# Mutating a minibinder against a DUF6362 domain-containing protein

The target is a DUF6362 domain-containing protein from Alphaproteobacteria, and the sequence used may represent a single domain of it.

Target sequence: MAQTASAIPGKPASEATPDPAPLLLREAADTLRRLPRGLARPRLSSWPEVVRDSASLFASSQDAARRPSPPSPQAIDRMDRTLGWLLACDEEARRLVWARAMGISWRRLEDMDGRSHVTLRKIVARGHDRIRVLLAADDKKKPVIRKNSLQDL

The site spans a proline-rich N-terminal stretch, a helix carrying Leu23, Arg26 and Glu27, and an arginine-rich patch from Arg100 to Asp111. The binder is a helical protein of 91 residues.

Starting binder sequence: MSEEERKLEEFRRKWERRLEAVKTPEELDRVVDEMVEEIRRNQPELALKAALAALKYAVFEGFEDLELRVIAFELFEKVEEILEEIERRRR

All structures and outcomes here are computed, not measured. Each trial mutates the binder, starting from the best design so far, and is compared with that design.

## 1. p.Val36His and p.Val70Asn

With p.Val36His and p.Val70Asn, predicted binding is greatly reduced. In the starting binder, Val36 in helix 2 grazes target Pro9, while Val70 in helix 4 rests against target Pro18, Asp19 and Pro20. The variant cannot be placed reliably. Polar side chains may suit these proline surfaces poorly, though neither mutation is tested alone.

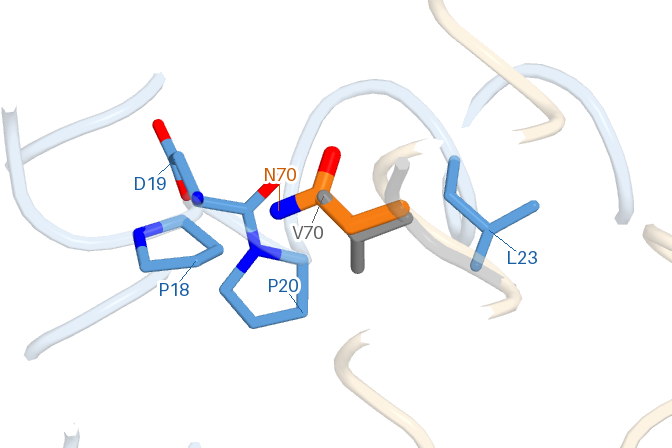
Overlay of p.Val70Asn on the earlier pose, with the old side chain gray, the new one orange, and target Pro18, Asp19, Pro20 and Leu23 blue. Each close-up shows one of several predicted models, with close polar atoms joined by dashes; the text counts only contacts that most of the models share.

## 2. p.Asp29Asn and p.Arg40Met

The pair p.Asp29Asn and p.Arg40Met comes out far behind in the prediction. Neither helix 2 residue has a consistent target partner beforehand, and no dependable complex emerges afterwards, so the contacts leave this loss unexplained.

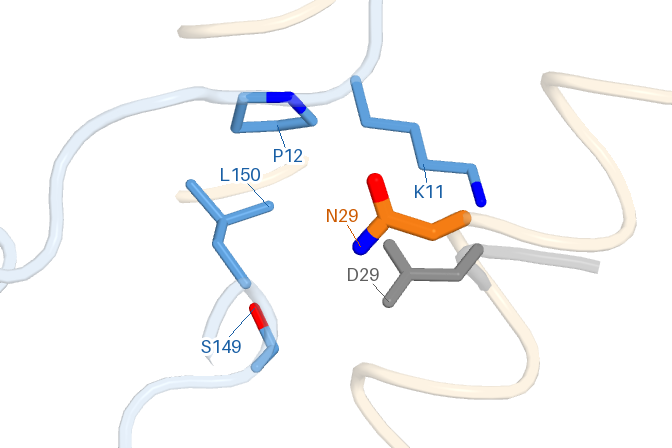
The p.Asp29Asn variant on the earlier pose, with target Lys11, Pro12, Ser149 and Leu150.

## 3. p.Glu77Ala and p.Glu80Leu

Combining p.Glu77Ala with p.Glu80Leu is expected to reduce affinity sharply. On binder helix 4, Glu80 forms a salt bridge with target Arg26, and Glu77 brushes target Arg100. Without them the pose is uncertain, plausibly because neutral side chains cannot balance those arginines.

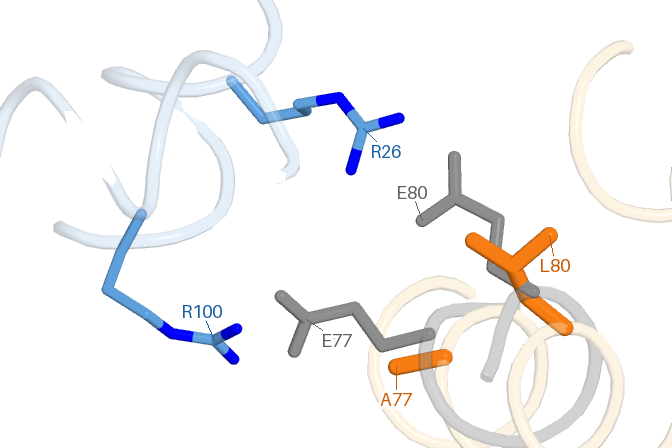
Both p.Glu77Ala and p.Glu80Leu on the earlier pose, beside target Arg26 and Arg100.

## 4. p.Lys56Pro and p.Ile71Thr

The variant carrying p.Lys56Pro and p.Ile71Thr underperforms badly in silico. Neither original residue steadily contacts the target, yet the binding mode becomes unclear. Proline lacks a backbone amide hydrogen and may disrupt binder helix 3.

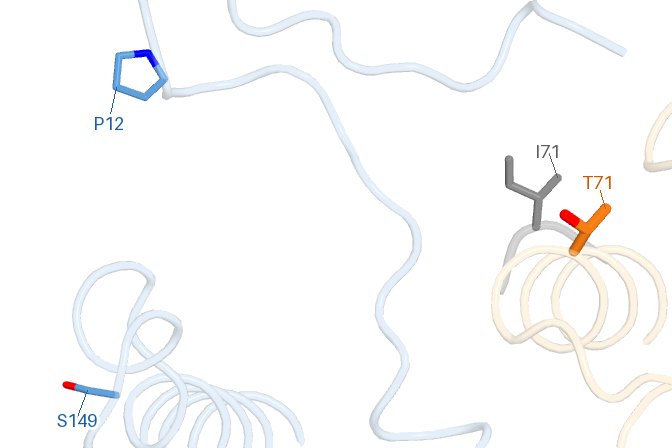
A view of p.Ile71Thr with target Pro12 and Ser149.

## 5. p.Leu48Lys and p.Phe60Leu

Predicted binding falls steeply with p.Leu48Lys and p.Phe60Leu. In binder helix 3, Leu48 has no regular target partner, but Phe60 lies against target Leu23, Arg26 and Glu27. The variant has no trustworthy pose. Leucine may cover that surface less fully than the ring, or the new lysine may disturb the fold.

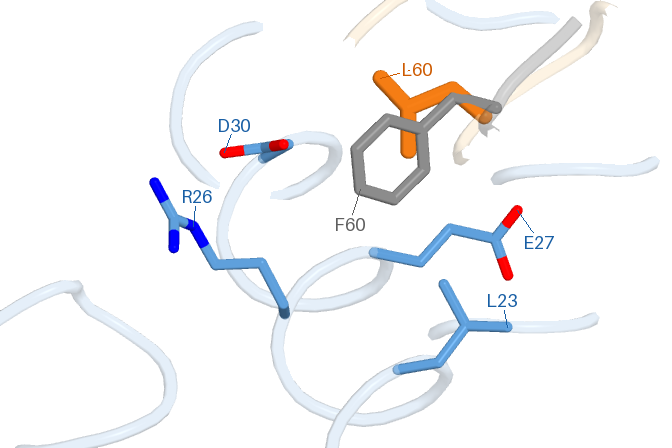
Overlay of p.Phe60Leu on the earlier pose, near target Leu23, Arg26, Glu27 and Asp30.

## 6. p.Leu66Pro and p.Ile71Lys

Together, p.Leu66Pro and p.Ile71Lys come out behind in the prediction. Binder Leu66 lightly touches target Leu23, whereas proline makes no lasting contact, nor does either residue at position 71. The binder shifts, and its Glu81 now meets and hydrogen-bonds to target Trp106. Strain from proline in helix 4 may outweigh that gain.

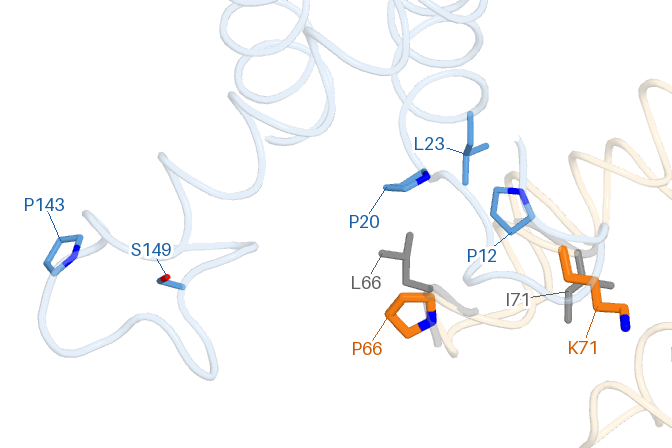
Mutations p.Leu66Pro and p.Ile71Lys, with target Pro12, Pro20, Leu23, Pro143 and Ser149.

## 7. p.Ala51Leu and p.Val70Gln

Introducing p.Ala51Leu and p.Val70Gln is expected to reduce affinity. Binder position 51 has no stable target contact in either form. In a shifted pose, binder Gln70 keeps target Pro18 but loses Asp19 and Pro20, suggesting that compact, nonpolar valine fits better.

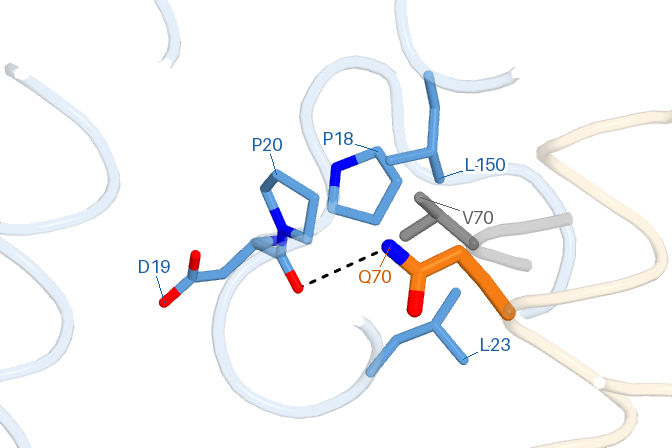
A view of p.Val70Gln with target Pro18, Asp19, Pro20 and Leu23.

## 8. p.Phe60Ile and p.Val70Ser

With p.Phe60Ile and p.Val70Ser, the design strongly underperforms in silico. The binder gives up both its ring against the target's Arg26 helix and its valine against target Pro18 to Pro20, and its placement becomes doubtful. Lost nonpolar packing at either site could be responsible.

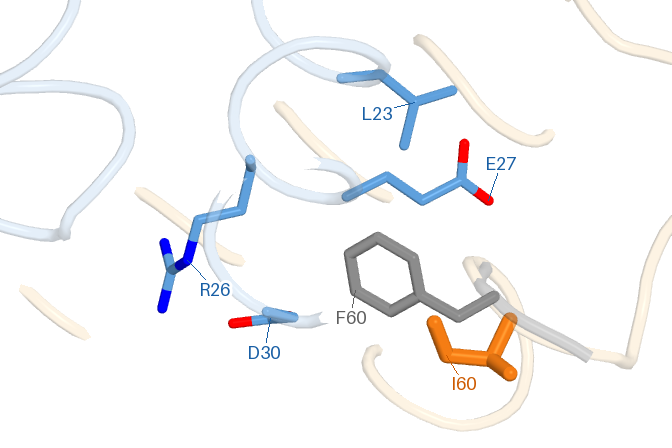
The p.Phe60Ile variant on the earlier pose, facing target Leu23, Arg26 and Glu27.

## 9. p.Glu80Val and p.Glu81Gln

For p.Glu80Val with p.Glu81Gln, predicted binding is much reduced. Valine cannot reproduce the salt bridge from binder Glu80 to target Arg26, and glutamine neutralizes binder Glu81, which only skims target Trp106. No reliable pose results. As in trial 3, acidity along helix 4 appears useful.

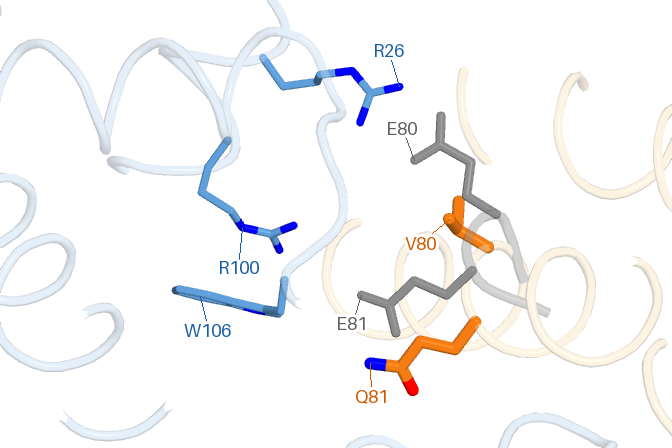
Overlay of p.Glu80Val and p.Glu81Gln on the earlier pose, with target Arg26, Arg100 and Trp106.

## 10. p.Phe60Leu and p.Phe76Pro

The prediction puts p.Phe60Leu with p.Phe76Pro far behind. The binder again loses its Phe60 ring, and the complex is poorly defined. Binder Phe76 only grazes target Arg26, but proline there could kink helix 4, which carries much of the interface.

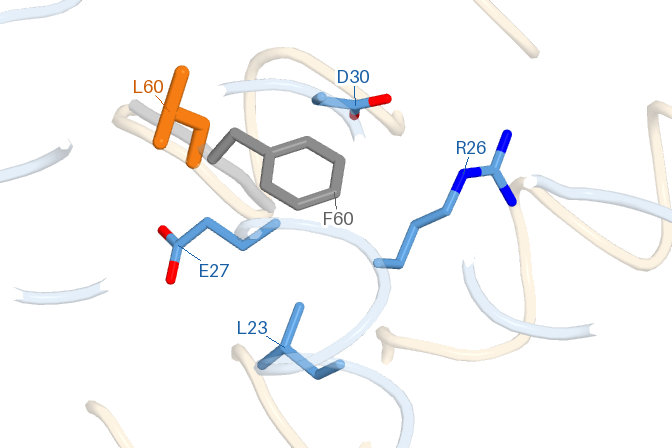
The p.Phe60Leu variant on the earlier pose, beside target Leu23, Arg26 and Glu27.

## 11. p.Arg40Lys and p.Glu81Asp

With p.Arg40Lys and p.Glu81Asp, predicted binding is improved. The pose shifts, and binder Asp81 forms a salt bridge with target Arg100, where glutamate merely brushed target Trp106. Binder Lys40 gains a faint contact with target Asp152. The shorter acid may position its charge better, although the two effects cannot be separated. Both mutations are carried forward into a new best design so far.

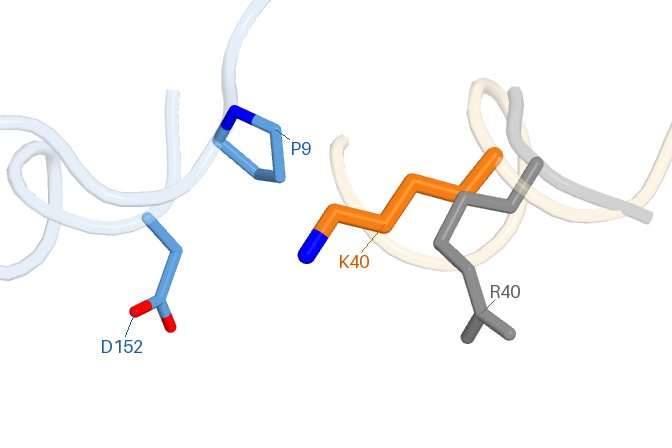
A view of p.Arg40Lys with target Pro9 and Asp152, the old binder laid onto the new pose.

## 12. p.Phe60Gln and p.Glu67Ala

Adding p.Phe60Gln and p.Glu67Ala is expected to reduce affinity greatly. Beforehand, binder Phe60 leans on target Arg26 and Glu27, while binder Glu67 just reaches target Val144. The variant cannot be positioned with confidence, and the missing ring seems the likelier cause.

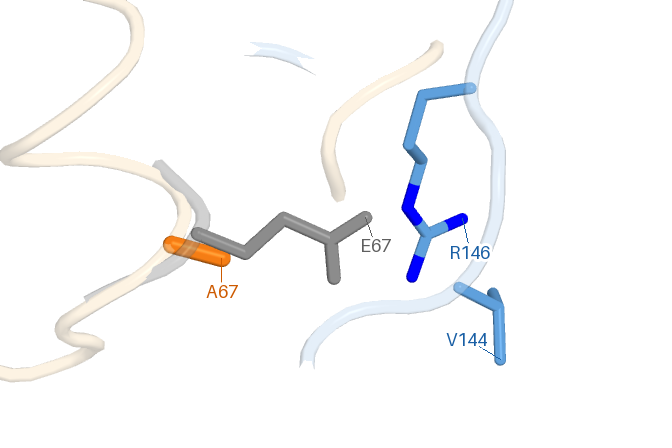
Overlay of p.Glu67Ala on the earlier pose, with target Val144 and Arg146.

## 13. p.Asp33His and p.Arg88Gln

The combination of p.Asp33His and p.Arg88Gln underperforms in silico. Binder position 33 loses a marginal contact with target Ser149, while binder Gln88 stays against target Arg107 without arginine's like charge. The shifted pose adds a hydrogen bond from binder Glu74 to the target's Asp19 backbone and a salt bridge from binder Asp81 to target Arg121. These mostly favorable-looking changes do not explain the decline.

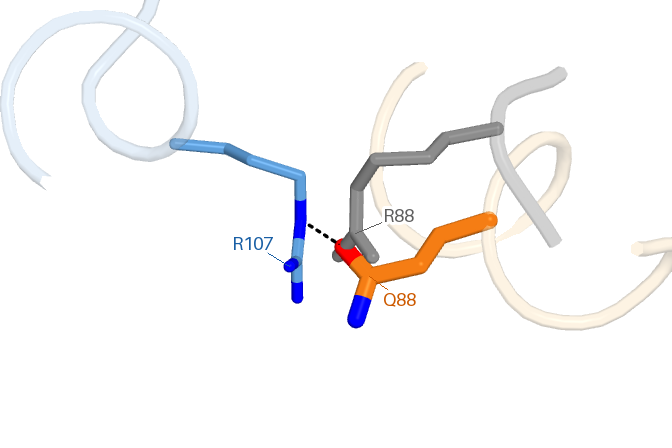
A view of p.Arg88Gln beside target Arg107.

## 14. p.Phe73Val and p.Arg89Ile

Predicted binding drops heavily with p.Phe73Val and p.Arg89Ile. On binder helix 4, Phe73 nestles against target Pro22, Leu23 and Arg26, while Arg89 has no steady partner. No convincing pose remains, perhaps because valine is too short to cover that patch.

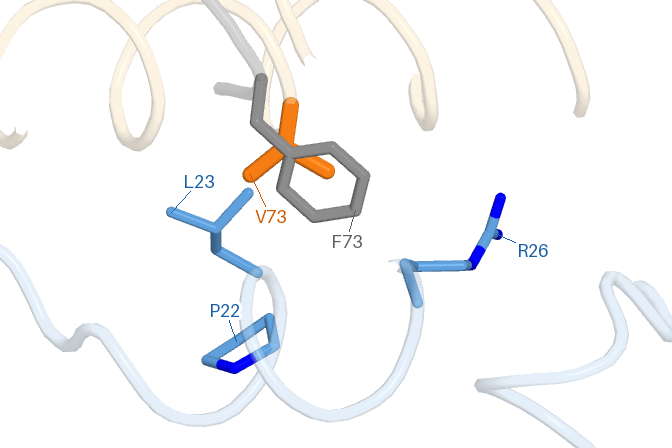
A view of p.Phe73Val with target Pro22, Leu23 and Arg26.

## 15. p.Phe73Leu and p.Arg89Tyr

Pairing p.Phe73Leu with p.Arg89Tyr leaves the design far behind in the prediction. Binder Leu73 reaches the same target residues as phenylalanine, and Tyr89 finds no lasting partner. However, the binder moves: its Glu67 meets target Pro18, its Val70 leaves target Pro20, and its Asp81 loses the bridge to target Arg100. The ring may therefore help seat the whole helix.

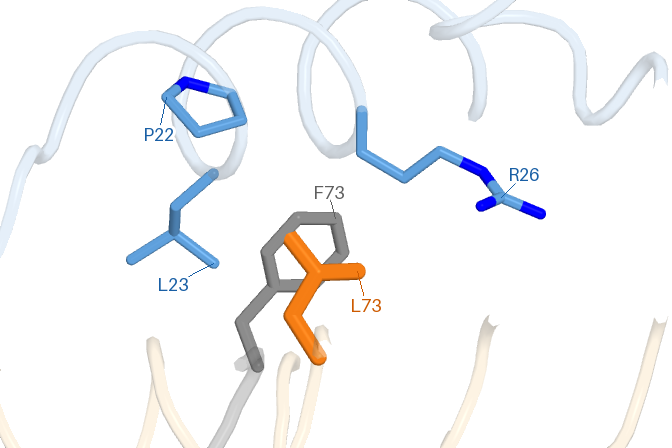
Mutation p.Phe73Leu among target Pro22, Leu23 and Arg26.

## 16. p.Pro44Ser and p.Glu85Asp

The variant carrying p.Pro44Ser and p.Glu85Asp outperforms the best design so far in silico. Binder loop position 44 has no consistent contact before or after, and either acid at binder position 85 only grazes target Arg107. The pose shifts so that binder Arg88 no longer crowds that arginine. This may ease repulsion, though like charges persist nearby and neither mutation can be credited alone. Both are kept.

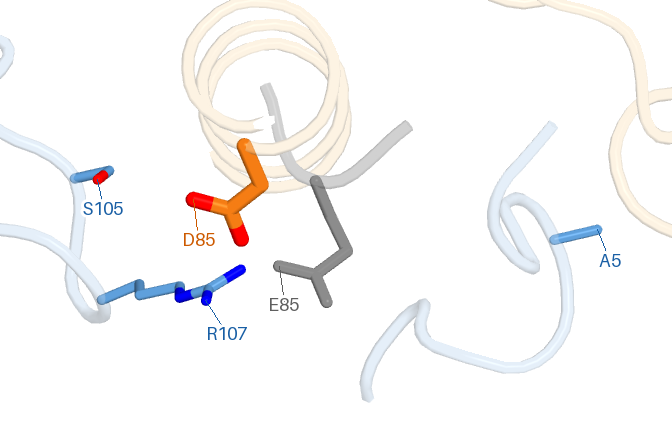
A view of p.Glu85Asp with target Ala5, Ser105 and Arg107.

## 17. p.Phe73Lys and p.Glu77Ser

Together, p.Phe73Lys and p.Glu77Ser are expected to reduce affinity severely. Binder Glu77 by now forms a salt bridge with target Arg100, which serine cannot replace. Lysine swaps the binder's ring for a positive charge near target Arg26. Either change could explain why the pose becomes unreliable.

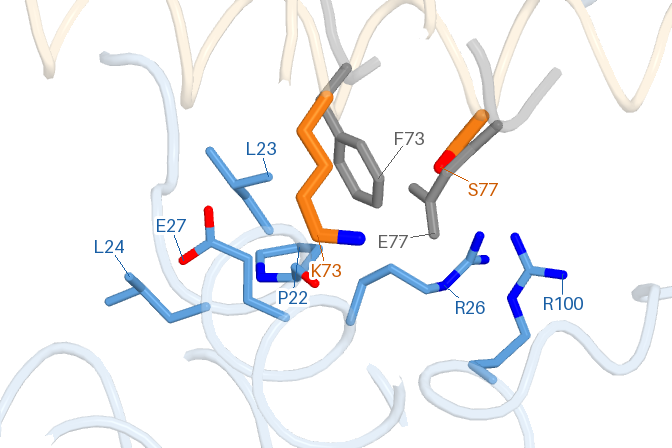
Overlay of p.Phe73Lys and p.Glu77Ser on the earlier pose, with target Pro22, Leu23, Arg26 and Arg100.

## 18. p.Leu66His and p.Glu77His

With p.Leu66His and p.Glu77His, predicted binding is sharply reduced. Binder Leu66 lightly touches target Pro20 and Leu23, and binder Glu77 pairs with target Arg100. The variant's placement is uncertain, possibly because histidine is more polar than leucine and lacks glutamate's negative charge.

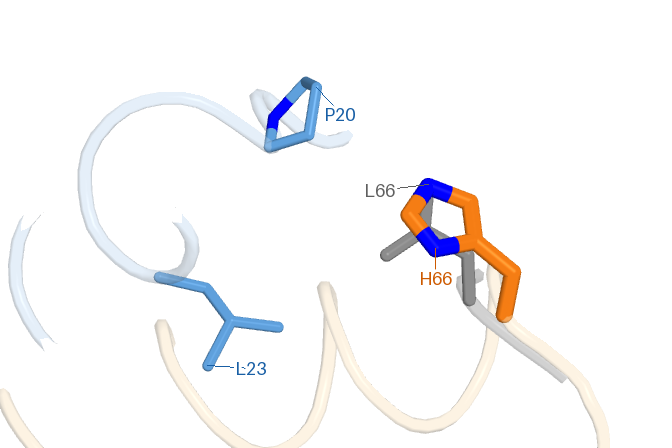
The p.Leu66His variant on the earlier pose, near target Pro20 and Leu23.

## The final design

The overall best is the design from trial 16, carrying p.Arg40Lys, p.Pro44Ser, p.Glu81Asp and p.Glu85Asp. It comes out far ahead of the start in the prediction, with a confidently modelled interface.

Final binder sequence: MSEEERKLEEFRRKWERRLEAVKTPEELDRVVDEMVEEIKRNQSELALKAALAALKYAVFEGFEDLELRVIAFELFEKVEDILEDIERRRR

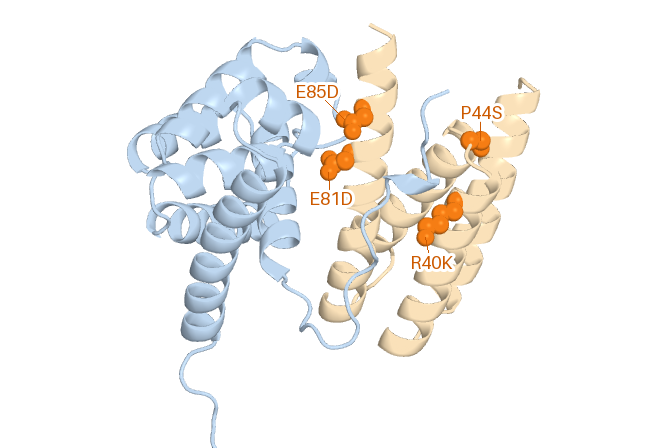
The final complex, with the target pale blue, the binder pale orange and the mutated side chains as orange spheres.

## What this target wants from a binder

The predictions favor phenylalanine at binder positions 60 and 73, against target Leu23 and Arg26, and compact, nonpolar Val70 against target Pro18 and Pro20. Every replacement at these positions fares worse, though always alongside another mutation. The model also places binder Ile39 and Ile82 on target Ile8, binder Lys78 on target Pro9, and binder Arg69 in a salt bridge with target Glu27, none of them tested by mutation.

Along binder helix 4, the predictions favor acids facing arginines: Glu80 for target Arg26, and Glu77 and Asp81 for target Arg100. Binder Arg88 and Arg89 remain close to target Arg108 and Arg107, respectively, but no trial that removes either charge brings a gain. The predictions argue against neutralizing the paired acids, replacing the aromatic rings, making position 70 polar, or putting proline into the binder's helices.